The target is a bacterial BadM/Rrf2 family transcriptional regulator: MQLTRFTDYALRVLTYLAYRGDELATIGEISASYDISHSHLMKIVQHLGRLGYVTTLRGKGGGLKLARAPQDINLGDVVRHTEETLDVMECLADDYVEDCQLFKVCKLKMVLQEAQQAFLACLDERTLQDLLTTRSPFSSIEFHPRPTASPRA

The starting binder is a nanobody, numbered sequentially along its chain: QVQLVESGGGLVQAGDSLTLSCAASGRTSSIYRMGWFRQHPGKEREFVASIYTTSSRTYYADSVKGRFTISRDDVKNMVYLQMNSLKPEDTAVYYCAANSKGGLPFVPEDYDYWGQGTQVTVSS

A model of the two together, with the target as the first chain:
């Protein structure tokens, strides 16, 4: 089982913004922190904005931040919201057409259904707030230039 | 393929308590979150409370925190809303909703299934 690239990058963007708190972040600084292209991040941020997870502010001095507090953003909600399907087998899908003669009594299906539910239940127990440490990893793993605001006129 | 049936609504006095119930039936295995929404006359549905069927997490609207409690009974496939210290402003149609597809607990459009609603009227 592997999450899509979109979900991976969405979770990285949300985590970065959670560390920033109420401060605006730029696409450029997120791009540099994760080595993700500017154009990819723009698409991800646009989609996260449509889903209600981020707020963007246009213009000079603009940027993006979380639209909700980190404790209100559940990981299971996000993963389900950004993934088309997380079914581990075809026959676990809600729209499955019965092709397997053992479909109704298949023990393999029951075991994999439990595993899928355990995976999602683990995520349902946690929010973005639960991912935050007291020390931001982005300040301790600085391998790229950060955008700097100069107050000088 | 999921059906939700609310019950327990009615007319009560300010300060009274009510318990709403929501029975879920059908193909409920993918339902991971259920919630209560309410609709005042002429207004859009607003979030009241939500509960995860897969974890201990609950969420409440600020207007009901400390007065309302959402709970579940997994054996009966039931979700309850205990409403205490009711006020005239709690008068609304209350809807049970269920979600299998993710999204935000506060957003009605992120819920896949809806019940028919039950009227709660709180007189002063």
């Amino acid at each position: 089982m592997q999450l899509t690239r979109f979900t991976d990058y969405a979770l990285r963007v949300l985590t970065y913004l959670a560390y920033r708190g109420d401060e605006l972040a730029t696409i450029g600084e997120i791009s540099a922190s994760y080595d993700i292209s500017h154009s990819h991040l723009m698409k991800i941020v646009q989609h996260l904005g449509r889903l209600g997870y981020v707020t963007t502010l246009r213009g000079k001095g603009g940027g993006l931040k979380l639209a909700r507090a980190p404790q209100d953003i559940n990981l299971g909600d996000v993963v389900r919201h950004t993934e088309e399907t997380l079914d581990v087998m075809e026959c676990l899908a809600d729209d499955y057409v019965e092709d397997c003669q053992l479909f109704k009594v298949c023990k393999l299906k029951m075991v994999l259904q439990e595993a899928q539910q355990a995976f999602l239940a683990c995520l349902d127990e946690r929010t973005l707030q639960d991912l935050l440490t007291t020390r931001s990893p982005f300040s301790s793993i600085e391998f790229h230039p950060r955008p700097t605001a100069s107050p000088r006129a | 393929q999921v059906q939700l049936v609310e019950s327990g609504g009615g007319l009560v006095q300010a300060g009274d308590s009510l318990t709403l119930s929501c029975a879920a039936s059908g193909r409920t295995s993918s339902i991971y979150r259920m919630g209560w929404f309410r609709q005042h006359p002429g207004k859009e549905r607003e979030f009241v409370a939500s509960i995860y069927t897969t974890s201990s997490r609950t969420y409440y609207a600020d207007s009901v925190k400390g007065r309302f409690t959402i709970s579940r009974d997994d054996v009966k496939n039931m979700v309850y809303l205990q409403m205490n210290s009711l006020k005239p402003e709690d008068t609304a149609v209350y809807y049970c909703a269920a979600n299998s597809k993710g999204g935000l607990p506060f957003v009605p459009e992120d819920y896949d299934y809806w019940g028919q609603g039950t009227q709660v009227t709180v007189s002063s």

All structures and outcomes here are computer predictions rather than measurements, with binding judged by how a model scores the interface.

Problem: Binder S55, in CDR2, rests against target D124 and E125 and hydrogen bonds to the D124 backbone. What does S55A do?

Solution: It is predicted to strengthen binding and enters the parent sequence. Alanine still lies against both residues, although the hydrogen bond goes, as does one from binder R27 to the backbone of target D94. A compact fit probably matters more here than the hydroxyl.

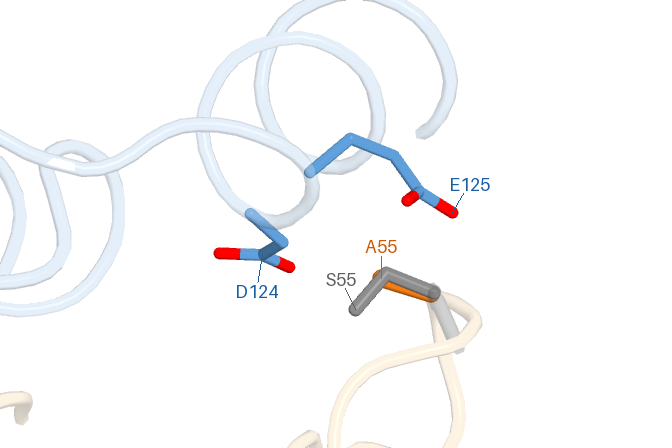
S55A beside target D124 and E125, with the old side chain gray, the new one orange and target residues blue. Dashes in these pictures mark polar contacts in a single prediction; a bond that most other predictions lack is treated as absent in the text.

Problem: Binder R33, in CDR1, forms a salt bridge with target D77. How does R33N fare?

Solution: The predicted loss is large, and the candidate cannot be placed reliably on the target. Asparagine is shorter and neutral, so it likely cannot replace the charge pair.

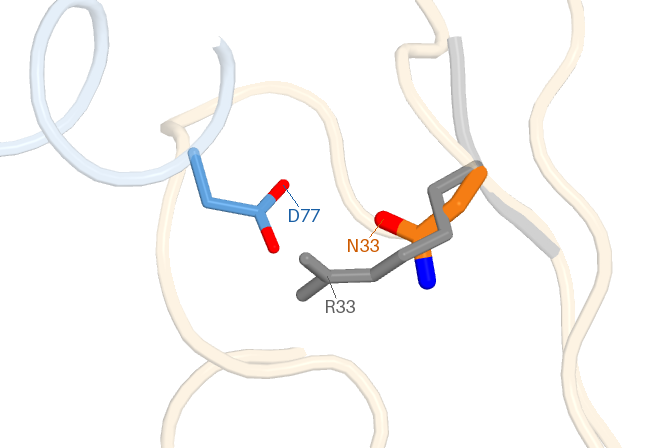
R33N overlaid on the parent's pose, near target D77.

Problem: Binder Y59, in CDR2, hydrogen bonds to the backbone of target Q71 and leans on target D72. What follows from Y59K?

Solution: The candidate is predicted to bind far worse, and its position is uncertain. Lysine might seem suited to a nearby aspartate, but its flexible chain may be a poor substitute for a rigid ring holding a hydroxyl in place.

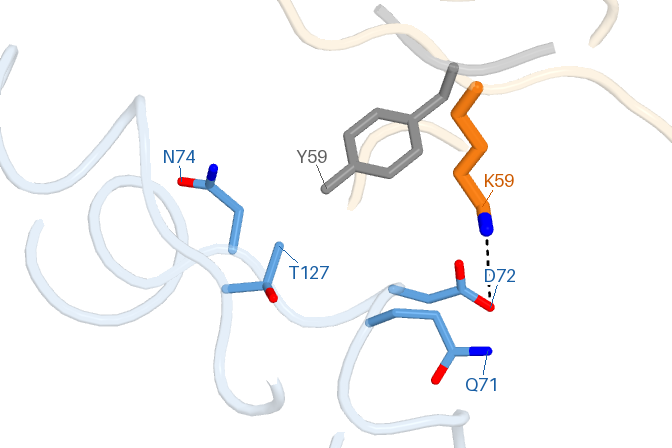
Y59K with target Q71, D72, N74 and T127.

Problem: Binder A55 sits against target D124 and E125, the backbone of binder S56 hydrogen bonds to E125, and binder G102, in CDR3, grazes target D77, R80 and H81. What happens with A55S, S56G and G102K together?

Solution: This candidate is far inferior by the score, with no dependable model of the complex. It undoes the earlier gain, may loosen CDR2 and adds bulk to CDR3, but this comparison cannot separate those effects.

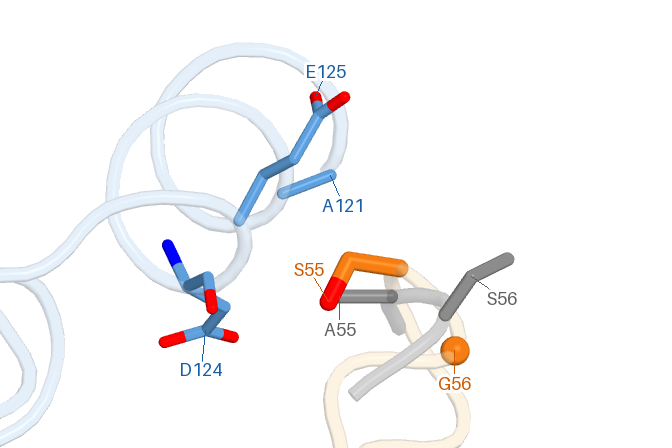
A55S and S56G beside target A121, D124 and E125.

Problem: What does G102K do alone, replacing the glycine that lightly meets target D77, R80 and H81?

Solution: It is predicted to weaken binding sharply, again leaving the placement unresolved. This substitution could therefore account for the previous loss, though that does not clear the other two. Lysine may crowd the surface, be repelled by target R80 or disturb a turn that needs glycine.

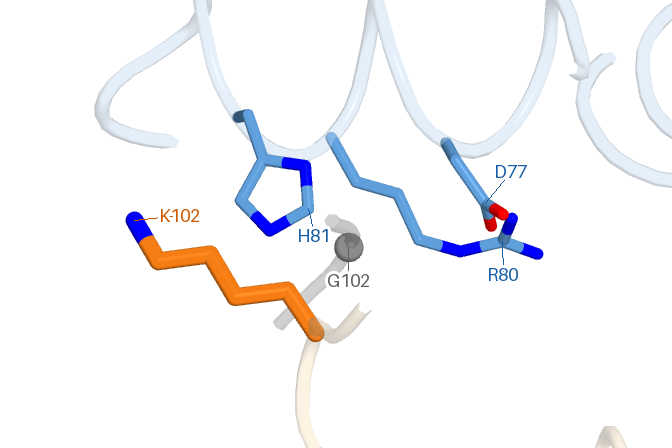
G102K with target D77, R80 and H81.

Problem: R33T puts threonine where the binder's arginine pairs with target D77. What is the effect?

Solution: A large predicted loss follows, and no convincing complex emerges. Like asparagine, threonine is polar but short and uncharged, which suggests that this position needs reach, positive charge or both.

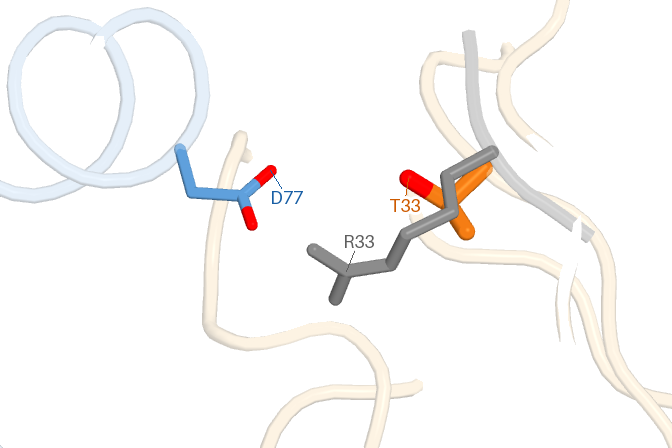
R33T overlaid on the parent's pose, near target D77.

Problem: In the binder's CDR3, N99 has no lasting target contact, P105 brushes target D72 and D77, and F106 lies against D72. How do N99A, P105Y and F106D fare together?

Solution: They bring a predicted gain, and all three join the parent sequence. Y105 rests on target D72 and hydrogen bonds to it, D106 forms a salt bridge with target R68, and A99 still makes no stable contact. The new polar pairings plausibly suit this charged patch, but no single substitution can be credited.

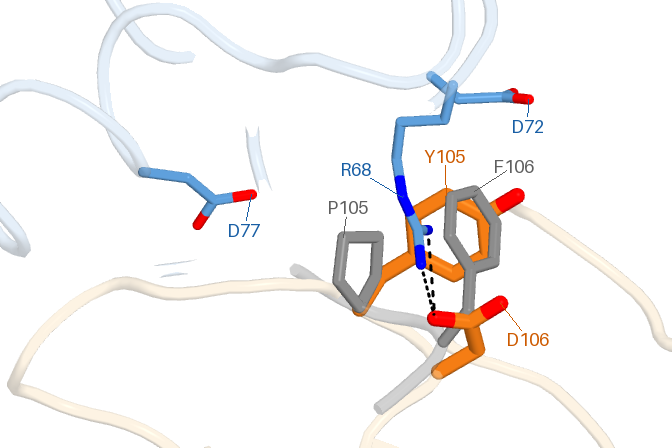
P105Y and F106D with target R68, D72 and D77.

Problem: Binder R57 hydrogen bonds to the backbone of target E125, lies along target T127 and forms a salt bridge with target D130. Binder Y59 bonds to the target's Q71 backbone, and binder S100 skims target R80. What comes of R57Q, Y59E and S100A?

Solution: The candidate is predicted to bind much worse and has no reliable placement. Removing a positive charge and adding a negative one likely clashes with this acidic stretch of the target, although the individual effects are unknown.

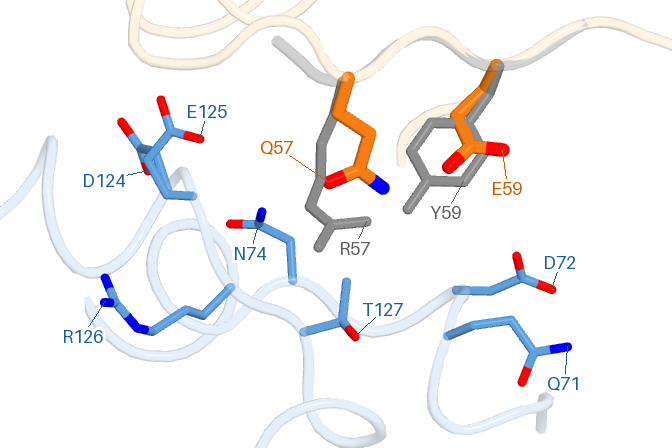
R57Q and Y59E overlaid on the parent's pose, with target Q71, D72, N74, D124, E125, R126 and T127.

Problem: With CDR3 changed, binder R33 still pairs with target D77. What does R33N do in this parent sequence?

Solution: It is again far inferior by the score. This time the complex can be read, and N33 makes no persistent target contact. Binder Y32 also loses its hold on D77, and binder T54 no longer nestles against target D124. New hydrogen bonds, from binder Y59 to target N74 and from binder Y105 to target R68 and the D72 backbone, do not compensate. The salt bridge appears to steady the contacts around it.

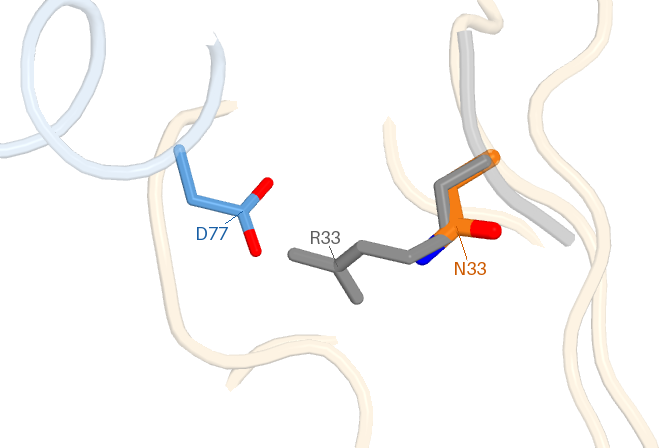
R33N beside target D77.

Problem: Binder Y32, in CDR1, lies against target D77 and R80 and hydrogen bonds to D77. How does Y32W compare?

Solution: It is predicted to weaken binding. Tryptophan still touches both residues but loses the hydrogen bond. Elsewhere, binder Y59 shifts from target Q71 to N74, while binder T54 and R57 lose their packing against target D124 and T127, respectively. The missing hydroxyl probably matters, and the larger ring may nudge CDR2 out of position.

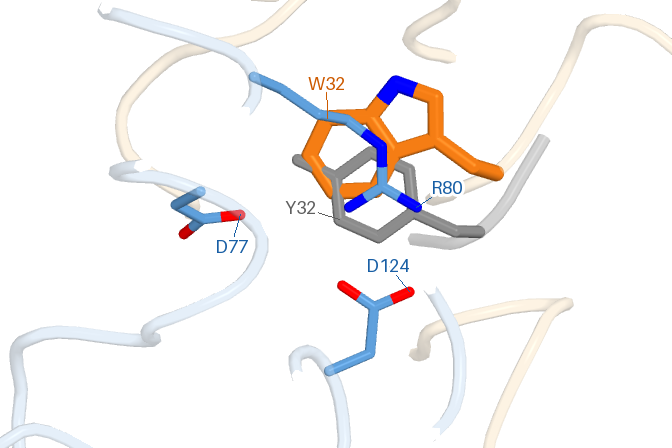
Y32W with target D77, R80 and D124.

Problem: Binder R33 pairs with target D77, binder Y105 contacts and hydrogen bonds to target D72, and binder D110, in CDR3, just reaches target H81. What do R33Y, Y105A and D110H do?

Solution: Together they give a large predicted loss, with no trustworthy bound arrangement. Losing R33 could be enough, judging by its single substitutions, and alanine also removes the ring and hydroxyl that met D72. The part played by D110H is unknown.

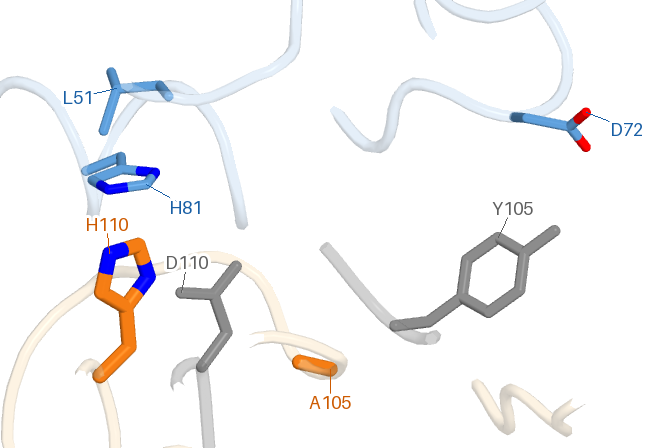
D110H and Y105A with target L51, D72 and H81.

Problem: Binder Y32 hydrogen bonds to target D77 and rests against it and target R80. Binder S100 and K101 graze R80, and K101 also brushes target H81. What results from Y32E, S100D and K101R?

Solution: The candidate is predicted to bind far worse, and its orientation is unsettled. Added acids could in principle pair with R80, but they may instead be repelled by D77, and the aromatic packing of Y32 is gone. None of the three is tested alone.

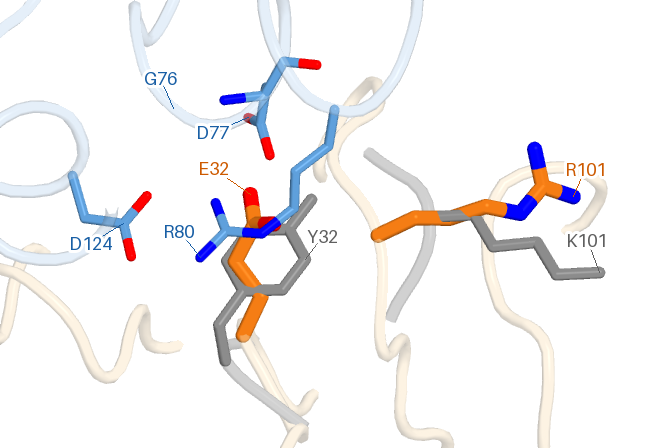
Y32E and K101R overlaid on the parent's pose, with target G76, D77, R80 and D124.

Problem: Binder D110 makes only glancing contact with target H81. What does D110N change?

Solution: The candidate is superior by the score and becomes the parent sequence. N110 meets H81 just as lightly, and binder R57 stops resting on target T127, so the contacts do not explain the gain. Shedding a negative charge might help against a largely acidic site.

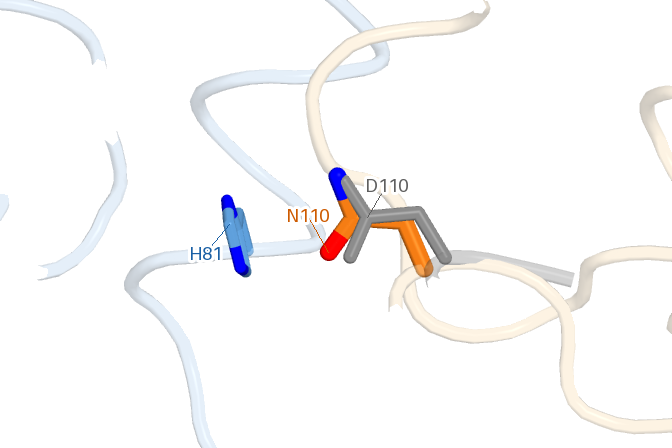
D110N beside target H81.

Problem: Binder L104, in CDR3, tucks against target G52, Y53 and R68. How does L104D fare?

Solution: It is predicted to weaken binding greatly. Aspartate stays against R68 and forms a salt bridge with it, but leaves G52 and Y53. Binder S56 gains a hydrogen bond to target E125, and binder Y59 trades target Q71 for N74. Leucine's nonpolar fit seems worth more than the new charge pair, perhaps because binder D106 already engages R68.

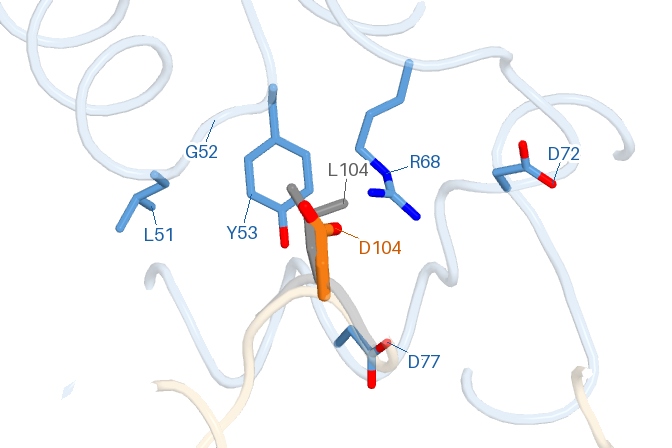
L104D with target L51, G52, Y53, R68, D72 and D77.

Problem: Binder G102 skims target D77, R80 and H81, binder G103 shares a backbone-to-backbone hydrogen bond with D77, and binder N110 brushes H81. What happens with G102E, G103R and N110K?

Solution: The predicted loss is large, and the model finds no clear way to seat the binder. The glycines probably let CDR3 approach closely enough for the backbone bond. That agrees with G102K, though the loss cannot be assigned to one substitution.

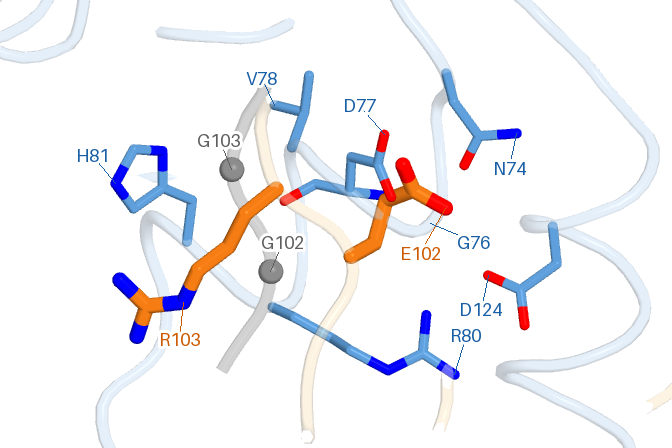
G102E and G103R overlaid on the parent's pose, with target N74, G76, D77, V78, R80, H81 and D124.

Problem: Binder T54, in CDR2, sits against target A121 and D124 and hydrogen bonds to D124. What is the effect of T54R?

Solution: Predicted binding is essentially unchanged, so the parent sequence keeps threonine. Arginine instead lies against target Q117 and hydrogen bonds to it. Binder S56 gains a bond to target E125, while binder Y59 loses its bond to the target's Q71 backbone. The exchanged contacts may roughly cancel.

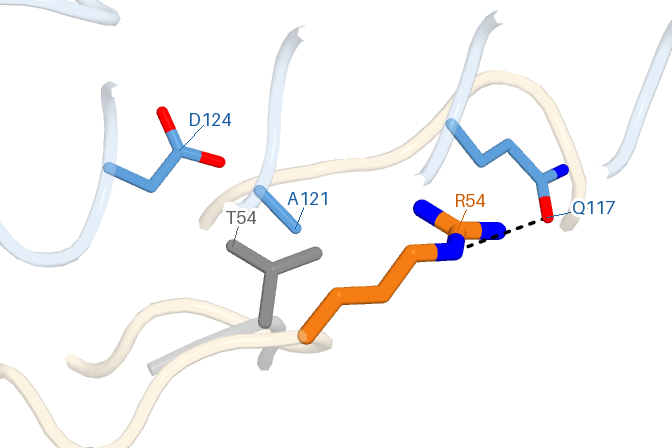
T54R with target Q117, A121 and D124.

The best design carries S55A, N99A, P105Y, F106D and D110N. Its interface is modelled with confidence, and it is predicted to bind far better than the starting nanobody.

Its sequence is: QVQLVESGGGLVQAGDSLTLSCAASGRTSSIYRMGWFRQHPGKEREFVASIYTTASRTYYADSVKGRFTISRDDVKNMVYLQMNSLKPEDTAVYYCAAASKGGLYDVPENYDYWGQGTQVTVSS

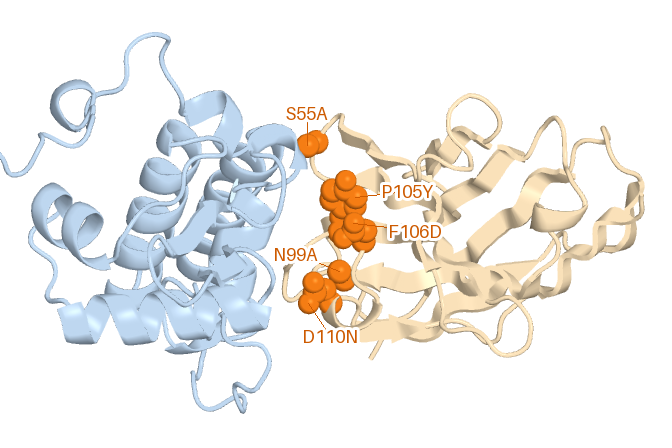
The whole final complex, with the target pale blue, the binder pale orange and side chains that differ from the start as orange spheres.

The predictions favor a binder organized around target D77. Binder R33 supplies a long, positive side chain for the salt bridge, Y32 and Y52 offer hydrogen bonds, and G103 bonds to its backbone. The tyrosines also provide packing, Y32 against target R80 and Y52 against target N74, D77 and D124.

On one flank, they favor a small alanine at binder position 55 against target D124 and E125, with binder R57 and Y59 retained for bonds to the target backbone. Position 54 accepts either threonine or arginine. On the other flank, they favor nonpolar binder L104 against target G52, Y53 and R68, and, as a set with A99, binder Y105 and D106 facing target D72 and R68. At the edge, neutral asparagine is preferred to aspartate at binder position 110.

The predictions argue against short neutral residues at binder position 33, tryptophan at 32, long charged side chains in the G102–G103 pair, and a charge in place of Y59 or L104, even when an opposite charge lies nearby on the target.